# Substitutions in a nanobody against a PilZ domain protein

The starting design is a nanobody modelled against the strands of a PilZ domain-containing protein from an unclassified Mesorhizobium. All structures and binding effects described here are computed predictions, not measurements.

Target sequence: MPEGAETRRDHRQRVLKRATIIISITSSEISCTMRNQHAGGAELKLPAETRIPTEFLLYVPVDGVAYRSVVRWRKNEKVGIQFTGVEPKPRLHYG

Starting nanobody, numbered sequentially rather than by an antibody scheme: EVQLVESGGGTVQPGGSLRLSCEVSGTIFTNNIGGWDRQAPGKQRELVATIFDGGSTDYADSVKGRFAISRDKDKNTVYLEMNNLKPEDTAVYYCDVLYRESRGGVAGLSWGQGTQVTVSS

Here is the predicted structure of the unmutated complex.
């Protein structure tokens, strides 16, 4: 089997995941879902009226890590983010 | 600790309907979210539906318009109504919740043992 049959995958496999936006300055958490994940980013969904900062930590339980994230666009309930780094599973506050 | 008990699975013909229930006990989070995952043989586990604390919902593209998630906060129960079922919906379905411990602990994802849904012609 040739290993060379790799390479056109980014928009073809979309998995919906639970995620939590963690806002460190207020120790707040906001629940959302994530889809269209690829190495550089993802799309989140949360209620349109929910405000979020431009930068945050995104904890994804099934991945077991948190992604440092920057908002690139928002349209109503959908938010496009870029991943800028990865951190271990965070300790969350009750709030 | 959190305990989840799923029920309502079974075998139906294509086009049929089922309603899954998940009773959640032991949670101490006021902001937990309910969801449903599924896993078909040889496939990755996938989240198919979730309900946010405020009542809005999200669905995987493959089930949108056919499945409806809901929650009864008084009974601490999450439901999945599945309509127009297709053979590709055959899977073990798992209820999940996000929870947190009572004192600044780590948030966790918990799920039960699952309930089998089989859609056969």
């Amino acid at each position: 089997m040739p290993e060379g049959a790799e390479t056109r995958r980014d928009h073809r496999q979309r998995v919906l995941k639970r995620a939590t936006i963690i806002i460190s300055i207020t120790s707040s958490e906001i629940s959302c879902t994530m889809r269209n994940q690829h190495a550089g980013g993802a799309e989140l969904k949360l209620p349109a009226e929910t405000r979020i900062p431009t930068e945050f930590l995104l904890y994804v339980p099934v991945d077991g890590v948190a992604y440092r994230s920057v908002v690139r666009w928002r349209k109503n309930e959908k938010v496009g983010i870029q991943f800028t780094g990865v951190e271990p599973k965070p300790r969350l506050h009750y709030g | 600790e959190v305990q989840l008990v799923e029920s309502g699975g079974g075998t139906v013909q294509p086009g049929g309907s089922l309603r899954l229930s998940c009773e959640v006990s032991g949670t101490i989070f006021t902001n937990n979210i309910g969801g449903w995952d599924r896993q078909a043989p040889g496939k990755q586990r996938e989240l198919v539906a979730t309900i946010f604390d405020g009542g809005s919902t999200d669905y995987a593209d493959s089930v949108k318009g056919r499945f409806a998630i809901s929650r009864d906060k008084d009974k601490n129960t999450v439901y999945l109504e599945m309509n127009n079922l297709k053979p590709e919906d055959t899977a073990v379905y798992y209820c999940d919740v996000l929870y947190r411990e009572s004192r600044g602990g780590v948030a966790g994802l918990s799920w039960g043992q699952g309930t089998q849904v089989t859609v056969s012609s």

In CDR2, Thr50 and Phe52 lie against the target strand spanning Ser31 to Thr33, and residues 57 to 59 make polar contacts with target Thr33, Arg35 and Lys45. Framework Leu47 covers target Leu16, Lys17 and Arg18. In CDR1, Ile33 meets target Ser31, and Gly34 makes a backbone hydrogen bond to target Arg18. CDR3 pairs Asp96 with target Arg18 and Arg100 with target Glu29, while its Leu109 rests on target Pro61. Each step modifies the best design so far, called the parent sequence.

## Step 1: G54D and D58N

In CDR2, Gly54 has no steady target contact, whereas Asp58 hydrogen-bonds to target Thr33 and forms salt bridges with target Arg35 and Lys45. With both replaced, predicted affinity decreases sharply, and no reliable pose emerges. Removing a negative charge between two basic residues is a plausible cause, although the two substitutions are not separated here.

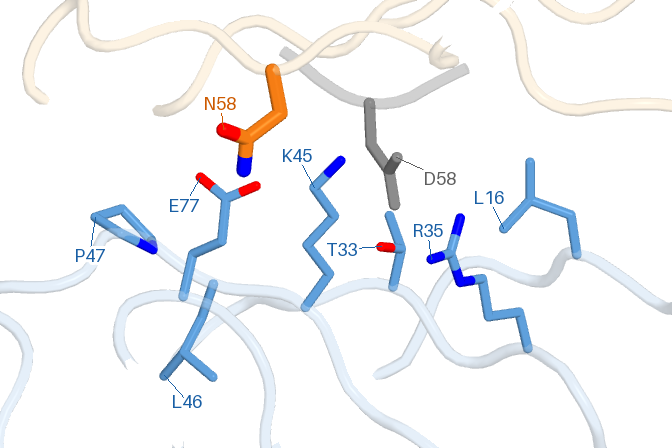
D58N near target Thr33, Arg35 and Lys45, with the old side chain gray, the new one orange and target residues blue. The close-ups each come from a single predicted structure, whose polar contacts are dashed; some don't hold up in repeat predictions, and the text doesn't count them.

## Step 2: Y59P

Tyr59 of CDR2 hydrogen-bonds through its backbone to target Arg35. Proline brings a large decrease in predicted affinity and leaves the nanobody's placement uncertain. Its ring restricts the backbone and removes an amide hydrogen, which may distort the segment that also carries Asp58.

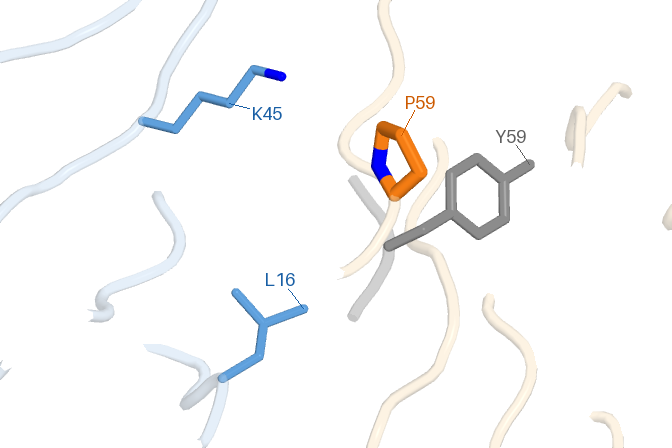
Y59P with target Leu16 and Lys45.

## Step 3: G105R

Gly105 in CDR3 only grazes target Leu92. Predicted affinity is essentially unchanged by arginine, so the parent sequence stays. The new residue lies against target Ser27 and hydrogen-bonds to it, and binder Val106 reaches target Glu29. These additions may only offset the cost of ordering a long side chain.

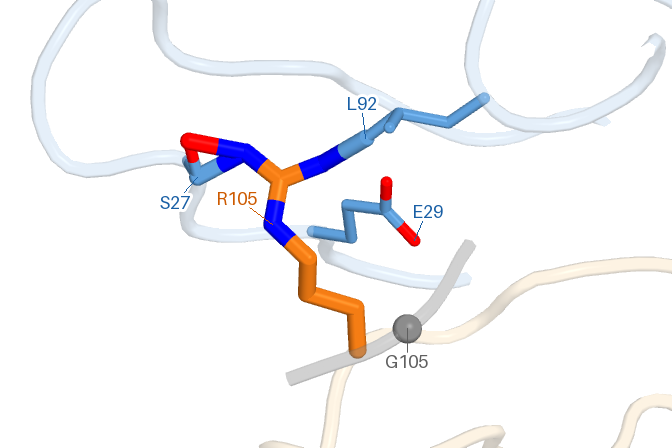
G105R with target Ser27, Glu29 and Leu92.

## Step 4: R103F

Arg103, also in CDR3, brushes target Tyr94. The substitution leaves predicted affinity about the same and is not kept. Phe103 finds no steady partner, while binder Phe52 loses target Thr33 and binder Leu109 loses target Pro61, suggesting that those contacts contribute little.

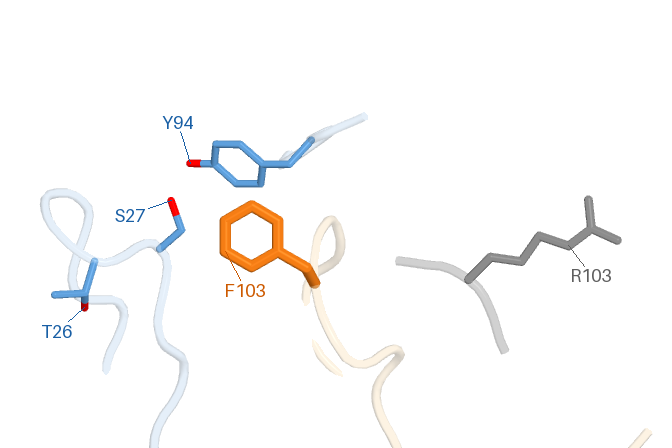
R103F with target Thr26, Ser27 and Tyr94.

## Step 5: R100Y

Arg100 of CDR3 forms a salt bridge with target Glu29. With tyrosine in its place, predicted affinity decreases, and the complex cannot be modelled with confidence. The lost charge pairing may contribute, but a rigid ring could also fit this part of the loop poorly.

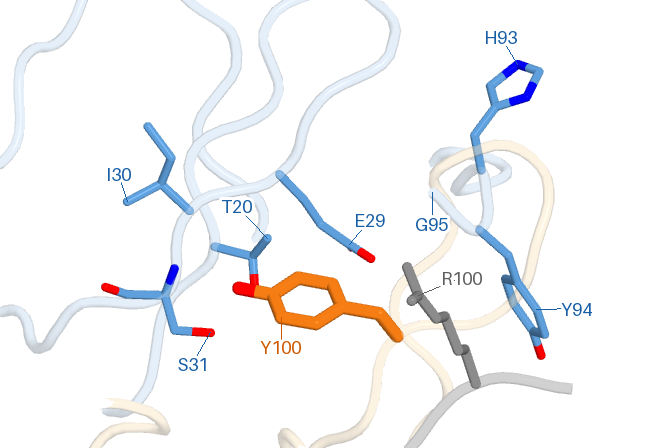
R100Y, overlaid on the parent pose, with target Glu29, Ser31 and Tyr94.

## Step 6: I28E and G104Y

Ile28 in CDR1 has no steady target contact, and Gly104 in CDR3 lightly touches target Leu92 and His93. The pair of substitutions decreases predicted affinity and yields no dependable pose. Losing glycine's flexibility or adding a charge to CDR1 could be responsible, but neither effect is isolated.

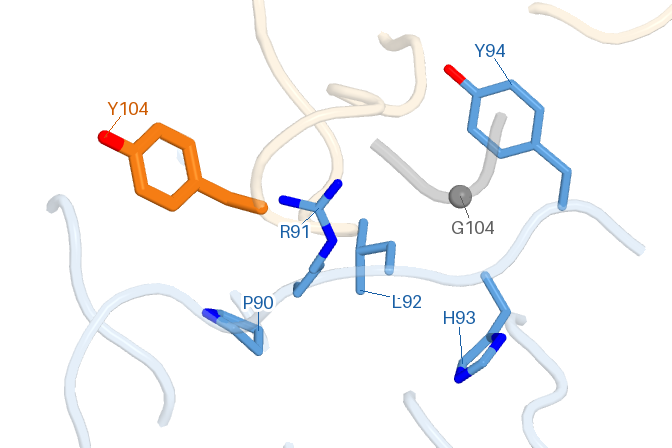
G104Y, overlaid on the parent pose, with target Leu92, His93 and Tyr94.

## Step 7: I28M

Binder Ile28, which lacks a regular partner on the target, is now replaced alone. Predicted affinity holds level, and isoleucine is retained. Methionine makes no steady contact either, which probably explains the tolerance. Elsewhere, binder Val106 gains target Glu29 and binder Phe52 loses target Thr33.

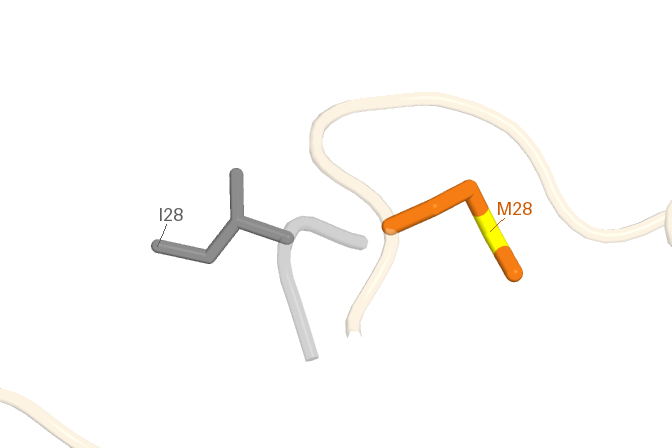
I28M, with no target residue close enough to be drawn.

## Step 8: D58E

Binder Asp58 engages target Thr33, Arg35 and Lys45, and glutamate keeps its charge while adding a methylene group. Predicted affinity decreases, with no trustworthy pose to inspect. Charge alone therefore seems insufficient: the site probably needs the carboxylate at aspartate's shorter reach.

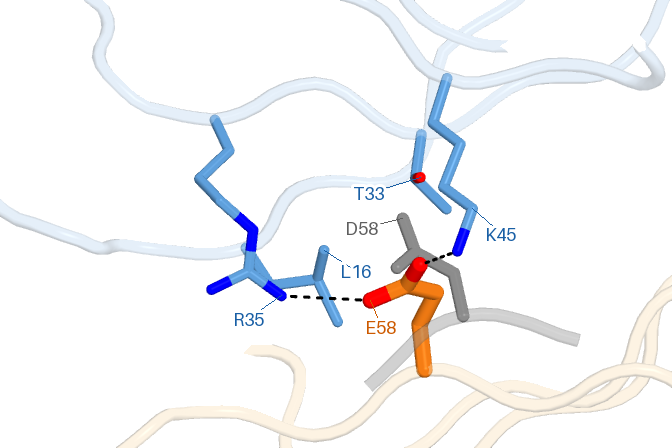
D58E with target Leu16, Thr33, Arg35 and Lys45.

## Step 9: E101R

Glu101 in CDR3 makes no consistent target contact. Reversing its charge has little effect on predicted affinity, and the parent sequence stands. Arg101 skims target Tyr94, binder Phe52 trades target Thr33 for Pro47, and binder Val106 meets target Glu29. Binder Leu109 leaves target Pro61, and binder Arg100 loses its salt bridge, so that bridge appears dispensable or replaceable.

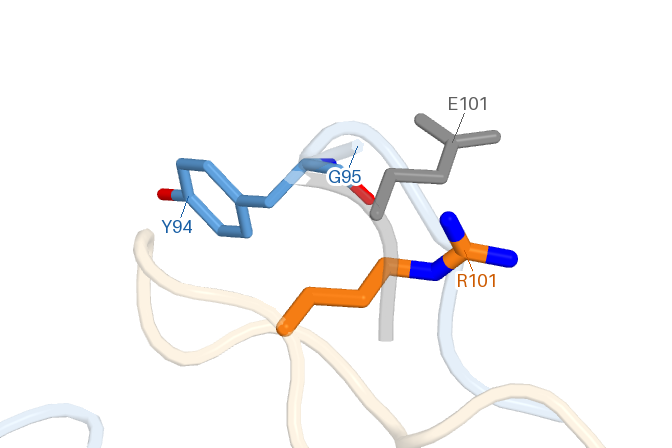
E101R with target Tyr94 and Gly95.

## Step 10: D58W

Tryptophan replaces binder Asp58 amid its polar contacts with target Thr33, Arg35 and Lys45. Predicted affinity decreases steeply, and no convincing pose is found. A bulky, neutral ring cannot form the salt bridges and probably crowds the site. Every variant tried here is consistent with a need for a short acidic side chain.

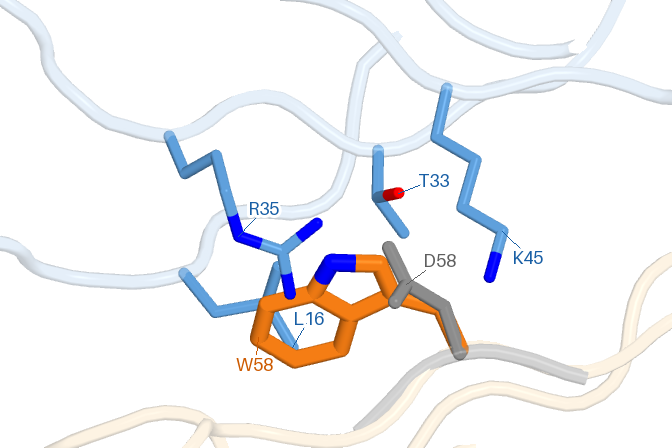
D58W, overlaid on the parent pose, with target Thr33, Arg35 and Lys45.

## Step 11: D96Y and A107R

In CDR3, Asp96 lies against target Arg18 in a salt bridge, and Ala107 just reaches target Tyr59. Predicted affinity increases, and both substitutions enter the parent sequence.

Tyr96 stays against target Arg18, while Arg107 contacts target Glu29 and pairs with its charge. The pose shifts: binder Asp61 gains a salt bridge to target Arg35, and binder Ile33, Phe52 and Leu109 lose target Ser31, Thr33 and Pro61, respectively. An aromatic ring can interact favorably with arginine, but the gain could come from either substitution or from the repositioning.

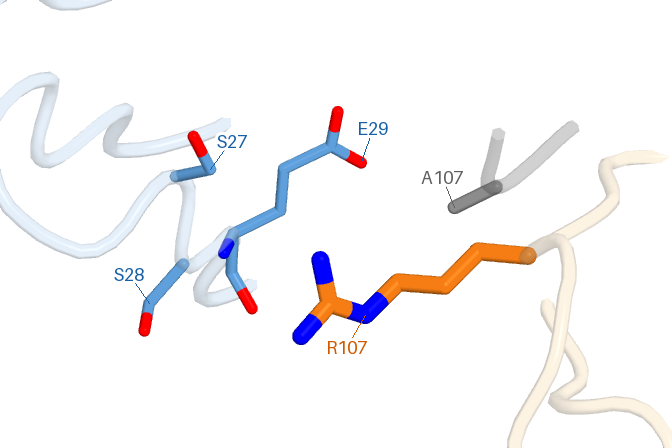
A107R with target Ser27, Ser28 and Glu29.

## Step 12: G54S

Gly54 of CDR2 still has no steady target partner. Serine leaves predicted affinity much as it was and is not adopted. It rests against target Pro47, but a small polar group probably gains little from that nonpolar ring.

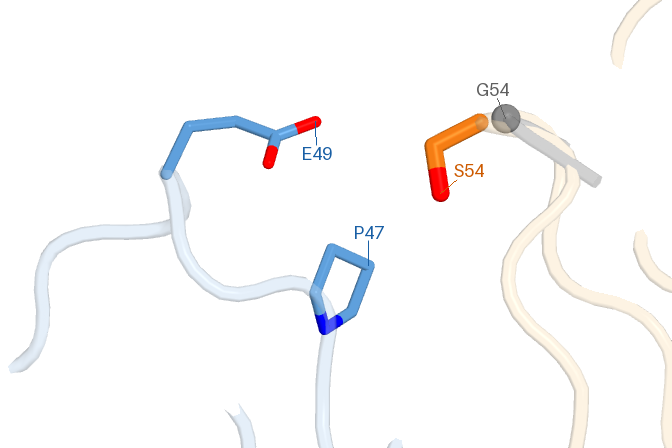
G54S with target Pro47 and Glu49.

## Step 13: R107L

Binder Arg107 forms a salt bridge with target Glu29. With leucine, predicted affinity is about the same, so arginine remains. Leu107 has only glancing contact with target Glu29, Ser31, His93 and Tyr94. The salt bridge is thus unlikely to explain the gain in step 11, which points indirectly toward Tyr96.

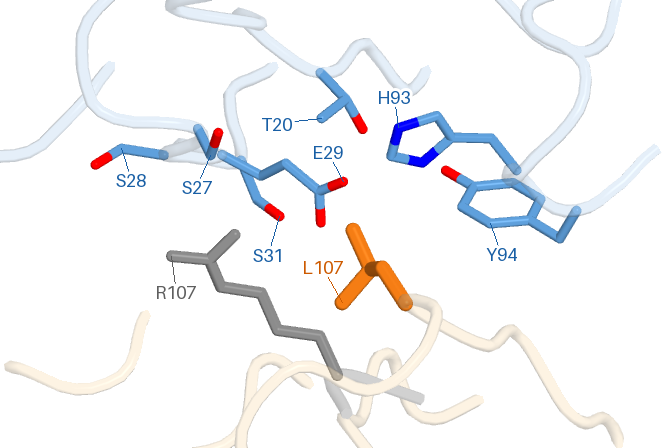
R107L with target Glu29, Ser31, His93 and Tyr94.

## Step 14: V106P

Val106 in CDR3 has no steady target contact in the parent sequence. Proline increases predicted affinity and is carried forward. It makes no steady contact either, so contacts do not explain the result. One possibility is that it stiffens the loop in a shape suited to the target.

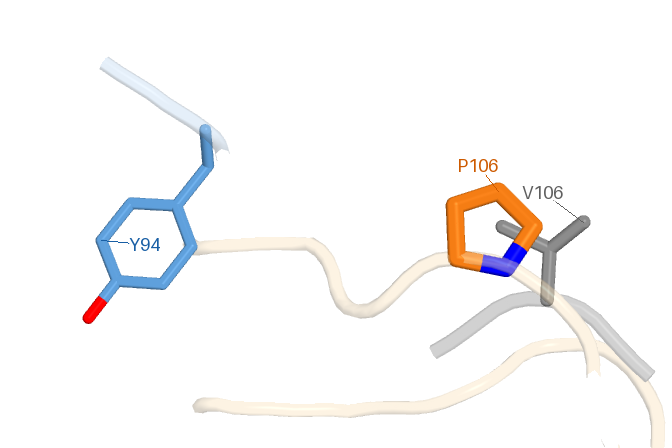
V106P with target Tyr94.

## Step 15: T57I

Thr57 in CDR2 makes a backbone hydrogen bond to target Lys45. Predicted affinity decreases with isoleucine, and threonine stays. The bond persists, so the contacts offer no explanation. Threonine's hydroxyl or smaller size may help support the local structure of CDR2.

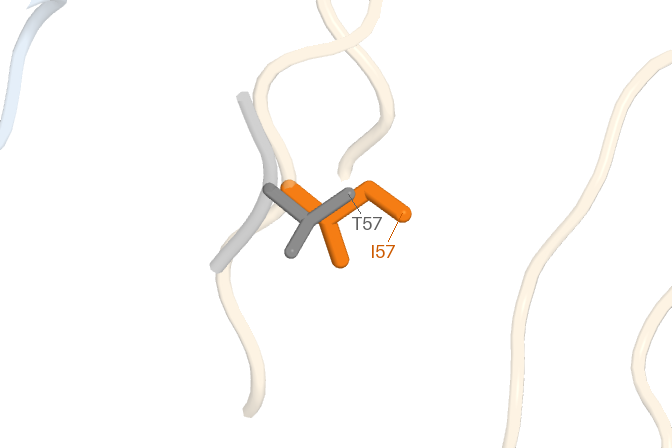
T57I, with no target residue near enough to be shown.

## Step 16: R107T

In the parent sequence containing Pro106, binder Arg107 only brushes target Glu29, Ser31 and Tyr94. Predicted affinity increases with threonine, which is retained.

Thr107 hydrogen-bonds to target Glu29 through both backbone and side chain, and sits against target Tyr94. Binder Phe52, Leu98 and Pro106 also gain contact with target Leu46, Arg18 and Leu92, respectively. A short hydroxyl-bearing residue may let the loop settle closer than either arginine or leucine does.

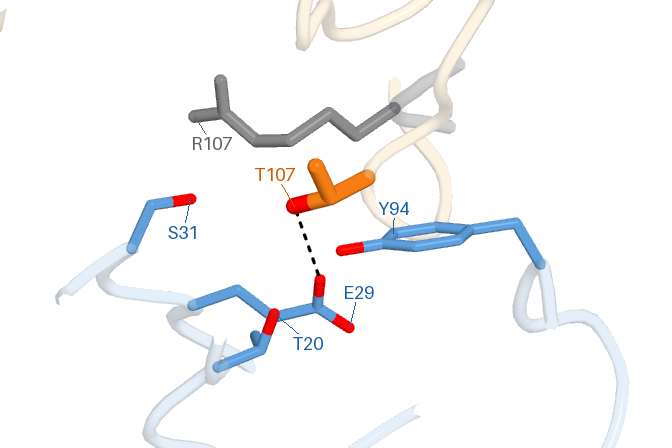
R107T with target Thr20, Glu29, Ser31 and Tyr94.

## Step 17: F52I and L98W

Phe52 of CDR2 nestles against target Cys32, Leu46 and Pro47, while Leu98 of CDR3 touches target Arg18 and Tyr94. Replacing both greatly decreases predicted affinity, and neither substitution is kept.

In a shifted pose, Ile52 meets target Lys45, Pro47 and Glu77. Trp98 lies on target Ile30 and Ser31 and hydrogen-bonds to the backbone of target Glu29. Binder Ser56 and Trp111 pick up target Lys45 and Arg18, respectively, but binder Asp58 loses its hydrogen bond to target Thr33 and its packing against Thr33 and Lys45. That disruption probably outweighs the new contacts, though either substitution could cause it.

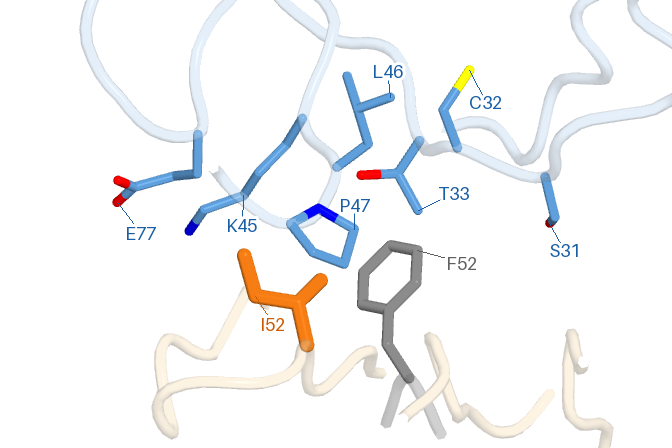
F52I with target Cys32, Lys45, Leu46, Pro47 and Glu77.

## What the target wants from a binder

The best design comes from step 16 and carries D96Y, V106P and A107T relative to the start. Its predicted affinity is far higher than that of the starting design, and its interface is modelled with confidence.

Final sequence: EVQLVESGGGTVQPGGSLRLSCEVSGTIFTNNIGGWDRQAPGKQRELVATIFDGGSTDYADSVKGRFAISRDKDKNTVYLEMNNLKPEDTAVYYCYVLYRESRGGPTGLSWGQGTQVTVSS

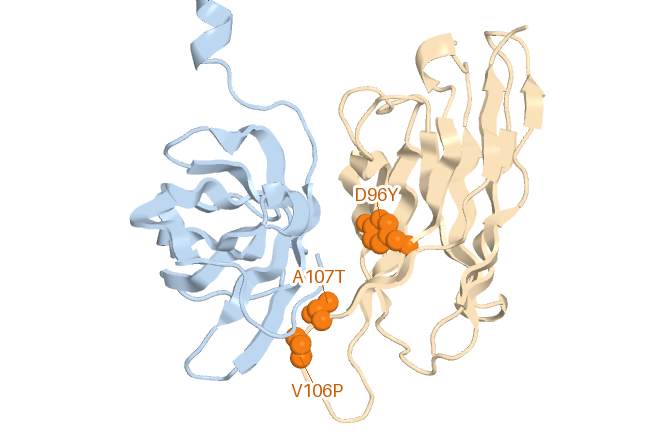
The final complex, with the target pale blue, the binder pale orange and side chains that differ from the start as orange spheres.

The predictions favor a short acidic side chain at binder position 58, where aspartate hydrogen-bonds to target Thr33 and pairs with target Arg35. The backbones of binder Thr57 and Tyr59 support it by bonding to target Lys45 and Arg35, and framework Asp61 adds another salt bridge to that arginine. Nearby, binder Phe52 supplies an aromatic surface for target Cys32, Leu46 and Pro47.

Around target Arg18, the favored design combines charge with packing: binder Asp37 provides the salt bridge, while Leu47, Tyr96, Leu98 and Leu109 provide aliphatic and aromatic contacts. In CDR3, the predictions favor proline at 106, beside target Leu92 and His93, and a small hydrogen-bonding residue at 107, facing target Glu29 and Tyr94.

They disfavor a longer or bulkier residue at binder position 58, proline at 59, isoleucine at 57 and, in the starting design, tyrosine at 100. The pairs G54D with D58N, I28E with G104Y, and F52I with L98W also lower predicted affinity. Extra contacts at positions 54 and 105 bring no clear predicted benefit, so the models favor preserving the geometry around Asp58 while fitting CDR3 more closely to the target.